Reading a minibinder interface on AfsQ1, mutation by mutation

The chemical problem at this site is to cover exposed hydrophobic side chains while also accommodating the charged and polar groups around them. Phenylalanines, methionines and a valine lie close to acidic, basic and amide side chains, and burying a polar group without a partner generally costs energy. The target is the transcriptional regulatory protein AfsQ1 from an unclassified Bacteroidota, possibly just one domain of it. All structures and outcomes here come from a prediction model, so real binding may differ.

Target sequence: MKNKGYKLLIVDDEPEIGELLTYNFRKRGFDVMTAANGFSGMKTLEQFLPDVIILDIMMPFVNGINMCKEIKNDPRFKHIPVLFLSATNNDELINAAKEAGGMKFISKPIHLNLLIDMVVKMQQQDHQDVA

Starting binder, 94 residues: SEEEAKKALEKEFEKLKKEQEKLLEEQKKLLEEAEKKWKGSDPEKEKIIKAHQGLNKEMKKILSEMNPPSTRTLRWAVENNAKLVEELKKMLAQ

Modelled complex:
Amino acid sequence: MKNKGYKLLIVDDEPEIGELLTYNFRKRGFDVMTAANGFSGMKTLEQFLPDVIILDIMMPFVNGINMCKEIKNDPRFKHIPVLFLSATNNDELINAAKEAGGMKFISKPIHLNLLIDMVVKMQQQDHQDVA
Amino acid sequence: SEEEAKKALEKEFEKLKKEQEKLLEEQKKLLEEAEKKWKGSDPEKEKIIKAHQGLNKEMKKILSEMNPPSTRTLRWAVENNAKLVEELKKMLAQ
């Protein structure tokens, strides 16, 4: 049985972040998948086809900016908004995230209610009939 | 033709899969060498090395389950793993 809800992919190498976000978004009716790195994230993306991606920048192997660039170069996925998480918020990193095609840059520690409100607003806008 | 395109995709996938297997094995050996070099002397490098060892194992498992429709993702993974192997070689040469 398939449950259709707003689909969220979380890519972060810190399990506590994935668990926190999964709990809070599932409680609000989201269909949530997590991945601990960019490679498994891209593999999950192919199967899950999320409506929005929350993506940590600093991950081992392939950082989030590299993953975002690959997402935005793929016709199947380039439309999916990417929200970056980062413990660092210098201008160079913010500009790199924007150039990679990121929609938003969110500083850690995560302001959870603000992040939830942002994603819920995106869900509400996607459900509006704008024909 | 569609059949020729499908055969070309399958051929590219198998080539990339073999290349990724080779890179992951080389990466594993380099990470083992790095672990020996920095054990007990650089806690930050030890943490990074252990994280990459875990990723190496995970990537080998995912690779064994991949099929030709994932060729684009595999190509991206090969490119990045090749860069990582070169970075590990440079780090070990210092």
């Amino acid at each position: 049985m398939k449950n259709k809800g707003y689909k969220l992919l979380i890519v972060d190498d810190e399990p506590e972040i994935g668990e926190l976000l999964t709990y809070n978004f599932r409680k609000r009716g989201f269909d949530v998948m997590t991945a601990a790195n960019g490679f498994s994230g891209m593999k999950t993306l192919e199967q899950f086809l999320p409506d929005v991606i929350i993506l940590d920048i600093m991950m081992p192997f392939v950082n989030g900016i590299n993953m975002c660039k690959e997402i935005k170069n793929d016709p199947r996925f380039k439309h999916i908004p990417v929200l970056f998480l980062s413990a660092t918020n210098n201008d160079e990193l913010i500009n790199a995230a924007k150039e990679a095609g990121g929609m938003k840059f969110i500083s850690k520690p995560i302001h959870l209610n603000l992040l939830i409100d942002m994603v819920v607003k995106m869900q509400q806008q996607d459900h509006q009939d704008v024909a | 033709s569609e059949e020729e395109a499908k055969k070309a995709l399958e051929k590219e996938f198998e080539k990339l899969k073999k290349e990724q297997e080779k890179l992951l094995e080389e990466q594993k050996k380099l990470l083992e060498e790095a672990e020996k070099k920095w054990k007990g002397s650089d806690p930050e490098k030890e943490k990074i090395i252990k994280a990459h060892q875990g990723l190496n194992k995970e990537m080998k498992k995912i690779l064994s389950e991949m099929n030709p429709p994932s060729t684009r993702t595999l190509r991206w993974a090969v490119e990045n793993n090749a860069k990582l192997v070169e970075e590990l070689k440079k780090m070990l040469a210092q």

The binder meets the target with its second and third helices and the loop between them. Mutations are always in the binder. Each mutant is made from, and compared with, the best design so far, which I call the template.

K61->E together with N81->F is predicted to boost binding. In the second helix, binder K61 has no steady contact, and its replacement only grazes target K43. In the third helix, N81 rests on target F61, whereas the new phenylalanine lightly touches target F39. Binder L55 also shifts from target N37 and P60 toward F39, and binder A51 meets target F61. An acid near a lysine and a ring near an aromatic patch are both plausible gains, but neither can be credited separately. Both mutations enter the template.

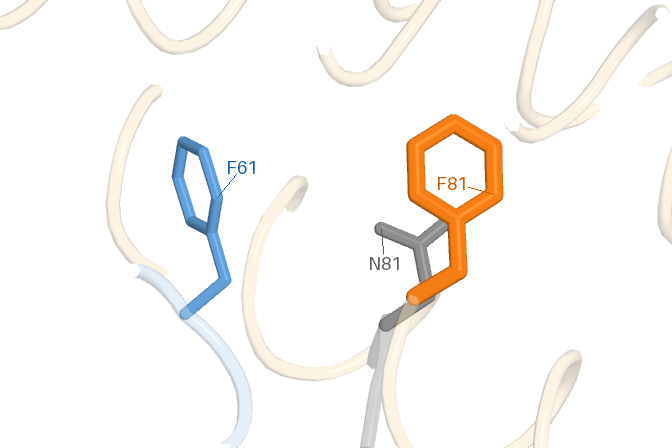
N81->F near target F61, with the old side chain in gray, the new one in orange and target residues in blue. Throughout, dashed lines are the polar contacts of just the one model drawn; the description keeps to bonds found in a majority of the models.

R72->K is predicted to be deleterious. From the third helix, the arginine forms salt bridges with target E70 and D74 and hydrogen bonds to the backbone of target N73. Lysine keeps only the interaction with D74. The charge is unchanged, so the likely difference is arginine's broad guanidinium group, which can serve several acceptors at once.

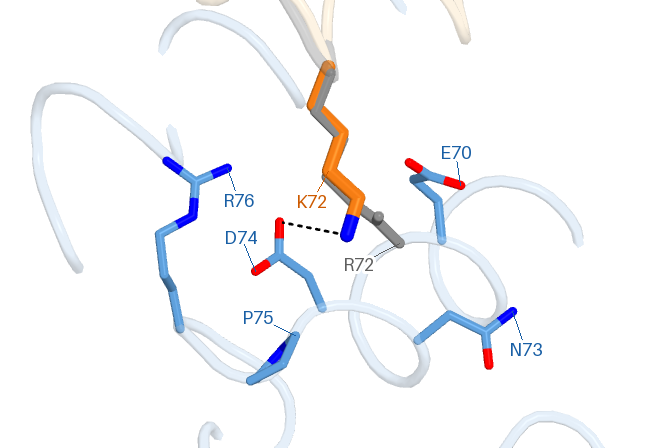
R72->K beside target E70, N73 and D74.

With T73->N and W76->R, the mutant is far less likely to bind, by the model. In the template, T73 packs against target M42 and E46 and hydrogen bonds to E46, while W76 lies against target G38, F39, M42, V62 and E70 and hydrogen bonds to N66. The mutant cannot be placed reliably on the target. Putting a charge where the indole covers a largely nonpolar surface is an obvious suspect, though the asparagine could also contribute.

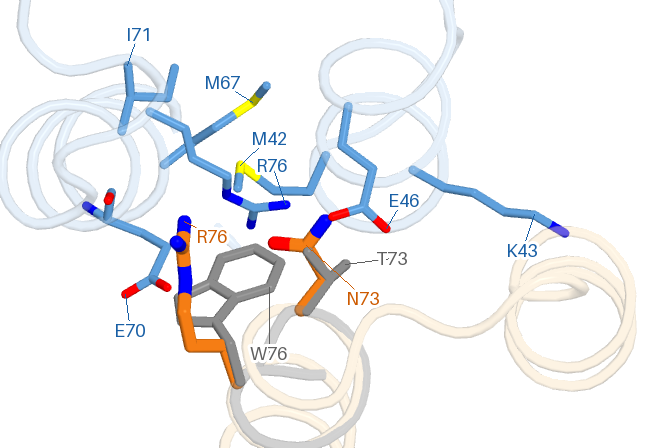
T73->N and W76->R laid onto the template's pose, near target M42, E46, M67 and E70.

S70->E, in the loop, is expected to give a stronger binder. The serine hydrogen bonds to target E46. The glutamate gives up that bonding and lies against E46, putting two negative charges close together, so the local chemistry does not explain the gain. Elsewhere, binder I62 picks up target S40 and K43, and F81 settles onto target F39, while binder N67 loses its backbone hydrogen bonds. A small reseating of the binder may be responsible. The template now carries E70.

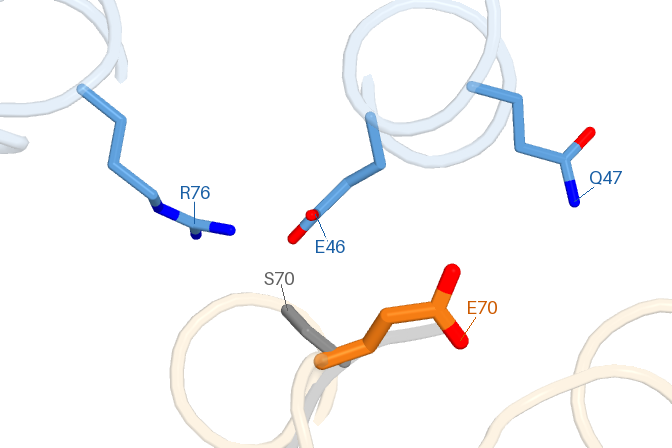
S70->E beside target E46 and Q47.

R72->H is predicted to diminish binding. Histidine only brushes target E70, D74 and R76, and the arginine's salt bridges and backbone hydrogen bond disappear. It is shorter and usually uncharged at neutral pH. Taken with the lysine result, this suggests that the position needs reach and multiple hydrogen bond donors as well as charge.

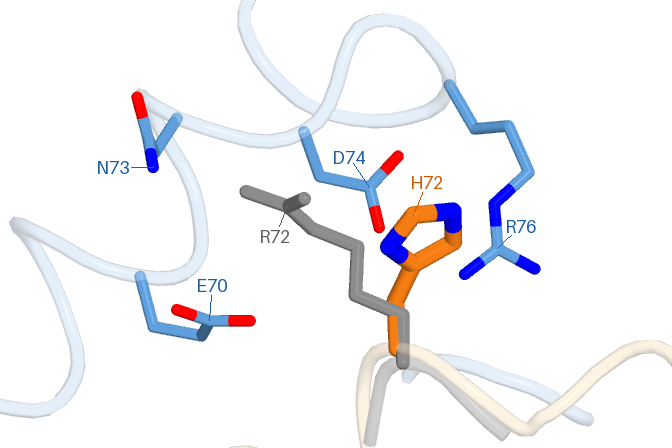
R72->H among target E70, N73, D74 and R76.

A77->E is predicted to be strongly deleterious. The alanine, in the third helix, sits against target F39, and with glutamate the model finds no dependable arrangement of the complex. Presumably a carboxylate pressed against that ring sheds water without gaining a polar partner.

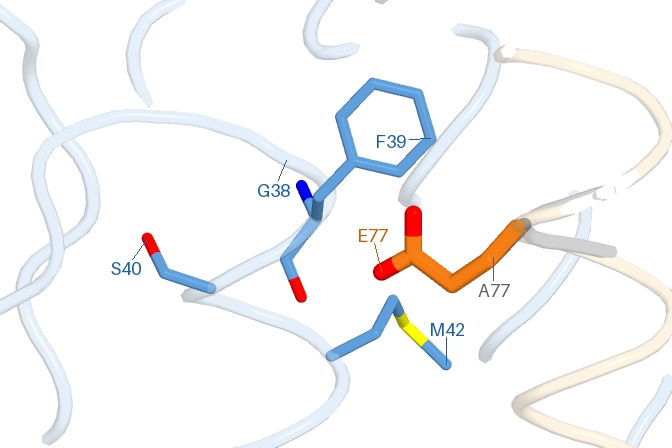
A77->E laid onto the template's pose, near target F39 and M42.

The T73->L mutant is expected to be a much weaker binder. Leucine still touches target M42 and now reaches K43, but threonine's hydrogen bond and packing with target E46 are gone. Binder E70 also leaves E46 and replaces binder E65 as the salt bridge partner of K43. The threonine probably suits this boundary because it offers a methyl group to the methionine and a hydroxyl to the acid.

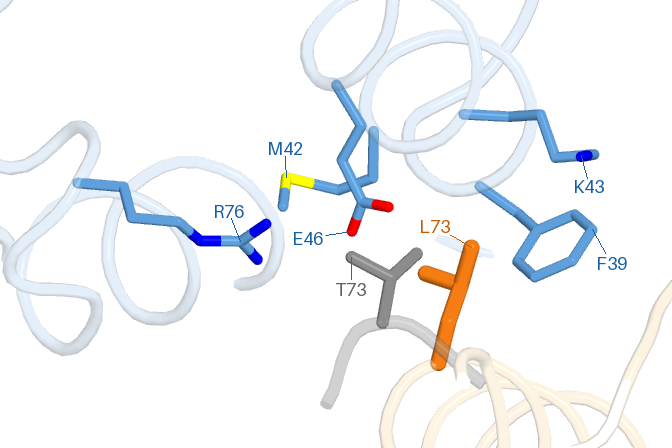
T73->L among target M42, K43 and E46.

Combining I62->M with E70->G makes binding less likely, by the model. In the second helix, I62 spans target F39, S40 and K43, while methionine retains only K43. In the loop, glycine has almost no contact with target E46. Lost packing at either position, or a more flexible loop, could account for the result, and this mutant cannot distinguish them. The template keeps I62 and E70.

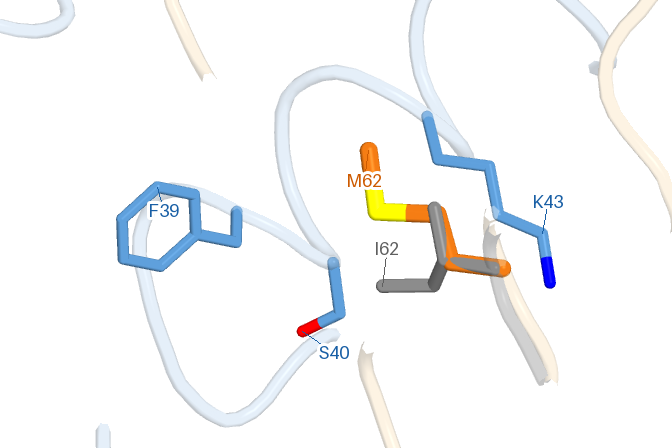
I62->M near target F39, S40 and K43.

E65->R, late in the second helix, is predicted to be neutral. The glutamate's salt bridge with target K43 is lost, and the arginine hardly touches that lysine. Binder E70 forms a salt bridge with K43 instead, which may be why a charge reversal costs so little. The template is unchanged.

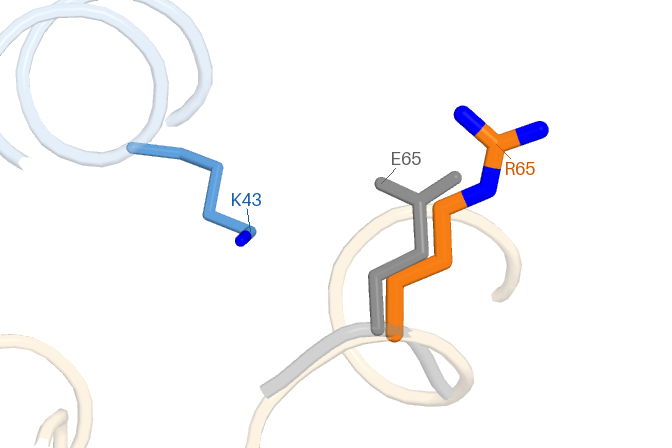
E65->R beside target K43.

L55->F is predicted to diminish binding sharply. Both leucine and phenylalanine contact target F39 and F61 from the second helix. With the larger ring, however, binder A51 loses target F61, F81 loses F39 and T73 stops packing on E46, although new contacts appear, including binder H52 with target F61. The ring may disturb how the helices sit.

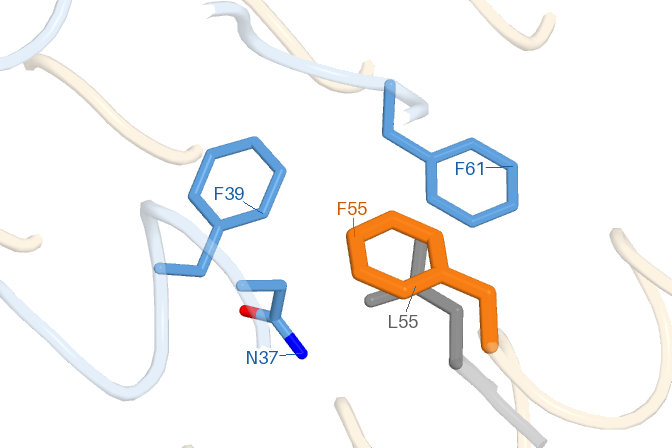
L55->F near target N37, F39 and F61.

L55->I also makes the mutant far less likely to bind, by the model. Isoleucine touches the same two target rings, and binder H52 again gains target F61, so the contacts offer no clear explanation. Since even an isomer fares poorly, bulk alone cannot be the issue at this position. Leucine's particular shape, and perhaps its greater preference for helices, seems to matter.

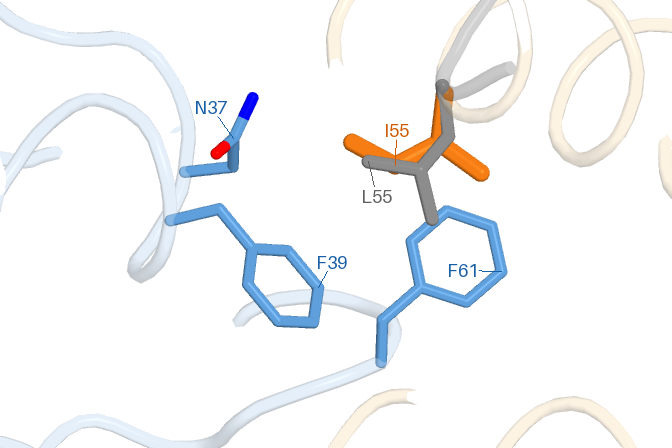
L55->I near target N37, F39 and F61.

For A51->Y, the prediction is a much weaker binder. The alanine, a helical turn before L55, rests on target F61. Tyrosine keeps that contact and adds target P60, so no lost interaction accounts for the drop. Its rigid ring or its hydroxyl may be awkward to accommodate here.

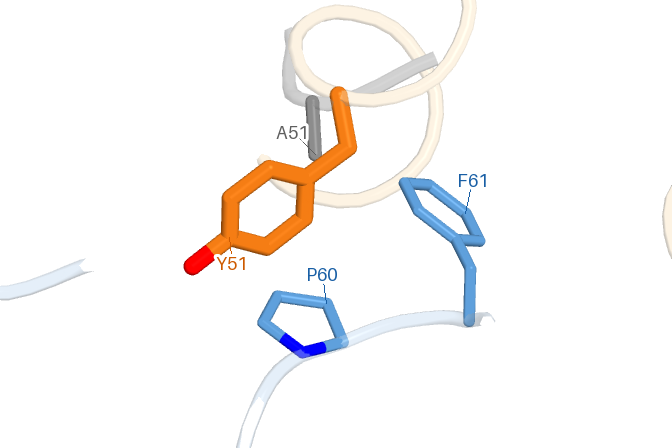
A51->Y beside target P60 and F61.

F81->W is predicted to be highly deleterious. Phenylalanine contacts target F39, and tryptophan reaches both F39 and F61. Meanwhile, binder I62 loses its packing on target K43, and T73 its packing on E46. The larger indole may gain local contact at the expense of the fit farther along the interface.

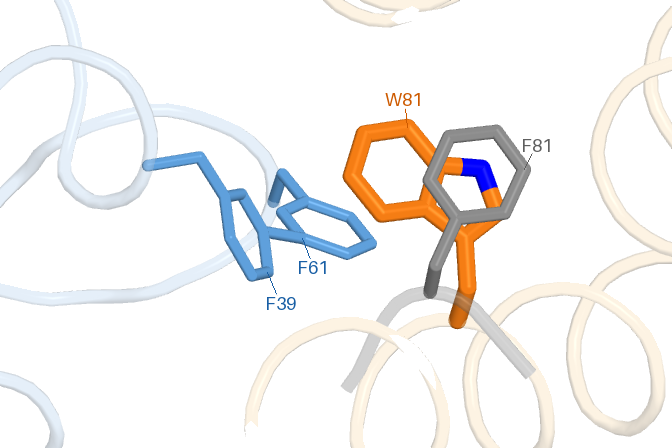
F81->W near target F39 and F61.

E70->L in the binder loop is predicted to diminish binding greatly. Leucine still lies against target E46 and removes the pairing of like charges, which on paper looks helpful. The contacts leave this outcome unexplained. Since both serine and glutamate fare better, the position may simply prefer a polar side chain.

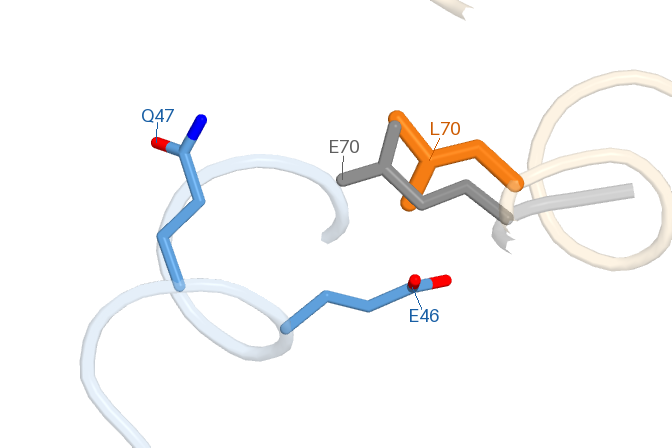
E70->L beside target E46 and Q47.

A77->F is predicted to be beneficial. Alanine reaches only target F39, while phenylalanine covers F39 and M42. Binder I62 gives up F39 and T73 gives up M42, but W76 adds packing on target N66, H52 meets target F61, and binder E70 forms a salt bridge with K43. There appears to be room for a larger hydrophobic group here, which suggests that glutamate's problem was its charge. F77 joins the template.

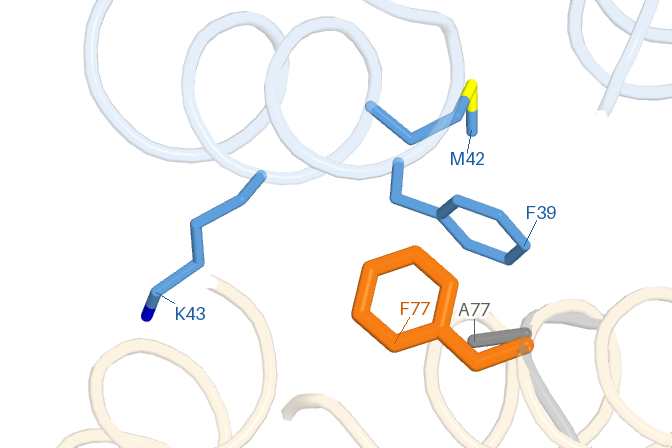
A77->F among target F39, M42 and K43.

P69->A leaves the mutant about as likely to bind, by the model. Either loop residue only skims target R76. Binder F77 loses target M42 and L84 loses F39, with no evident penalty. The proline's rigidity seems dispensable, but the template keeps it, as nothing is gained.

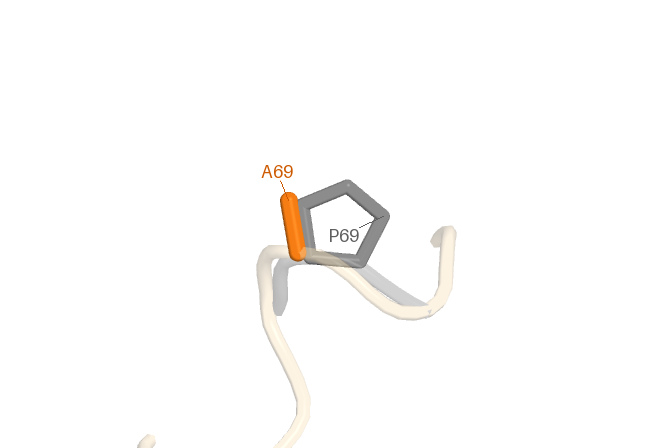
P69->A, with no target residue close enough to be drawn.

F77->M is expected to give an equally good binder. Methionine holds on to target F39 and trades M42 for K43, while binder T73 returns to M42. An aromatic ring is apparently optional if a long, flexible, nonpolar chain can fill the space. F77 stays.

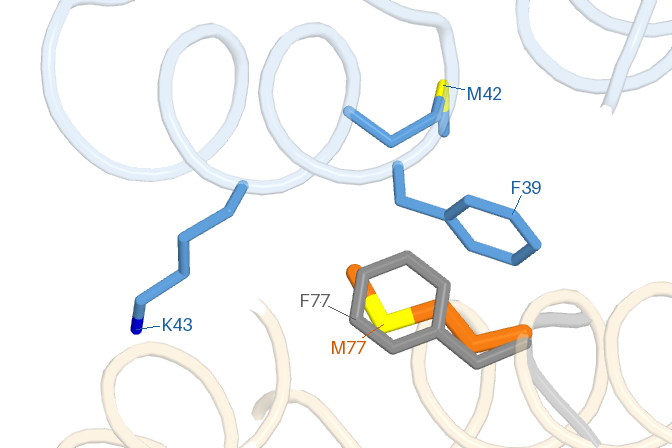
F77->M among target F39, M42 and K43.

A51->L is predicted to be neutral. In the present template, alanine is only just in touch with target F61, and leucine packs against it without a clear benefit, so it is not adopted. Tyrosine was tried in an earlier template, but the comparison suggests that this position accepts a moderate aliphatic group more readily than a large ring.

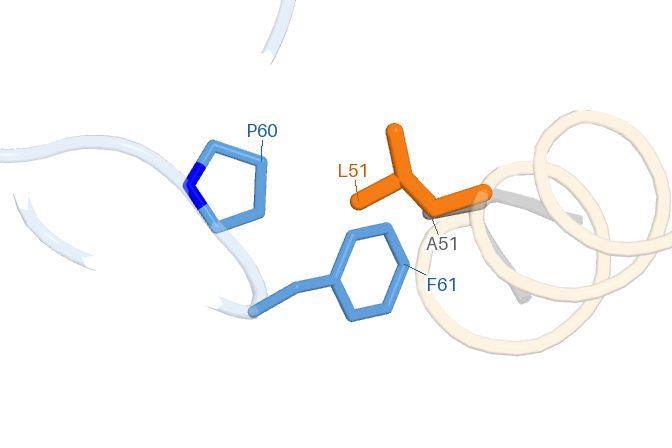
A51->L beside target P60 and F61.

F77->L is predicted to diminish binding. Leucine retains target F39 but reaches neither M42, as phenylalanine does, nor K43, as methionine does. Binder T73 regains M42 but stops packing on E46, and L84 loses F39. Reach therefore seems to count here along with hydrophobicity.

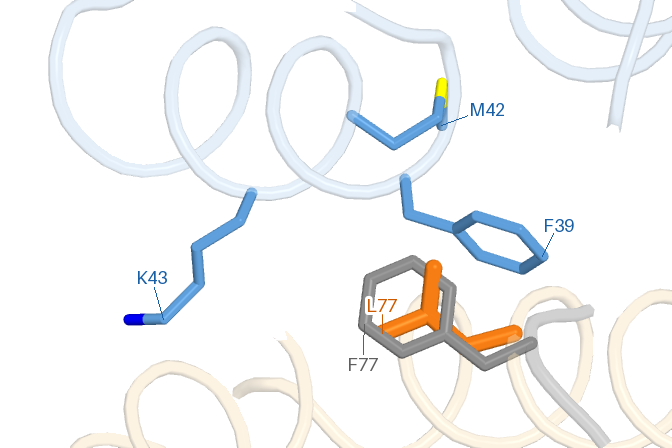
F77->L among target F39, M42 and K43.

The best design overall carries K61->E, S70->E, A77->F and N81->F. It is expected to be a much stronger binder than the starting design, and its interface is predicted with confidence.

Final binder: SEEEAKKALEKEFEKLKKEQEKLLEEQKKLLEEAEKKWKGSDPEKEKIIKAHQGLNKEMKEILSEMNPPETRTLRWFVENFAKLVEELKKMLAQ

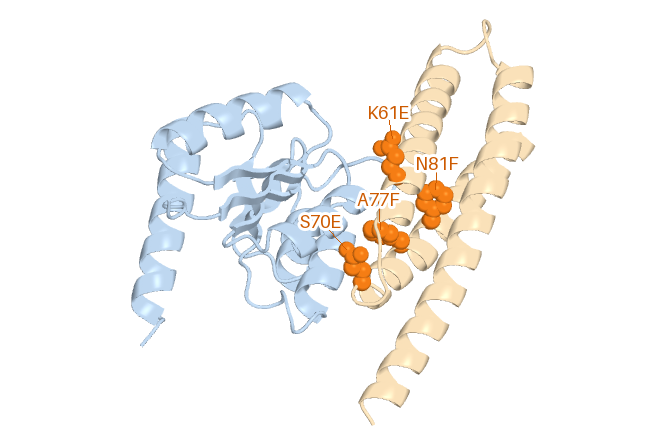
The final complex, with the target in pale blue, the binder in pale orange and the side chains that differ from the start as orange spheres.

For this target, the predictions favor a closely fitted hydrophobic cover over its F39, M42, F61 and V62. On the binder, that means leucine at 55, phenylalanine or methionine at 77, and phenylalanine over tryptophan at 81, with M59 and L84 alongside. Binder W76 makes the broadest contact and, like N80, hydrogen bonds to target N66, although it was never mutated alone.

Around that center, the predictions favor binder R72 for target E70, D74 and the N73 backbone, and binder T73 for target E46. Glutamate does best at binder position 70, where the final design pairs it with target K43. Binder positions 65 and 69 tolerate the changes tried, and 51 accepts alanine or leucine. The mutations to avoid are an acid at 77, leucine in place of the polar residues at 70 and 73, lysine or histidine at 72, isoleucine at 55, and larger rings at 51, 55 and 81, even when they appear to add contact.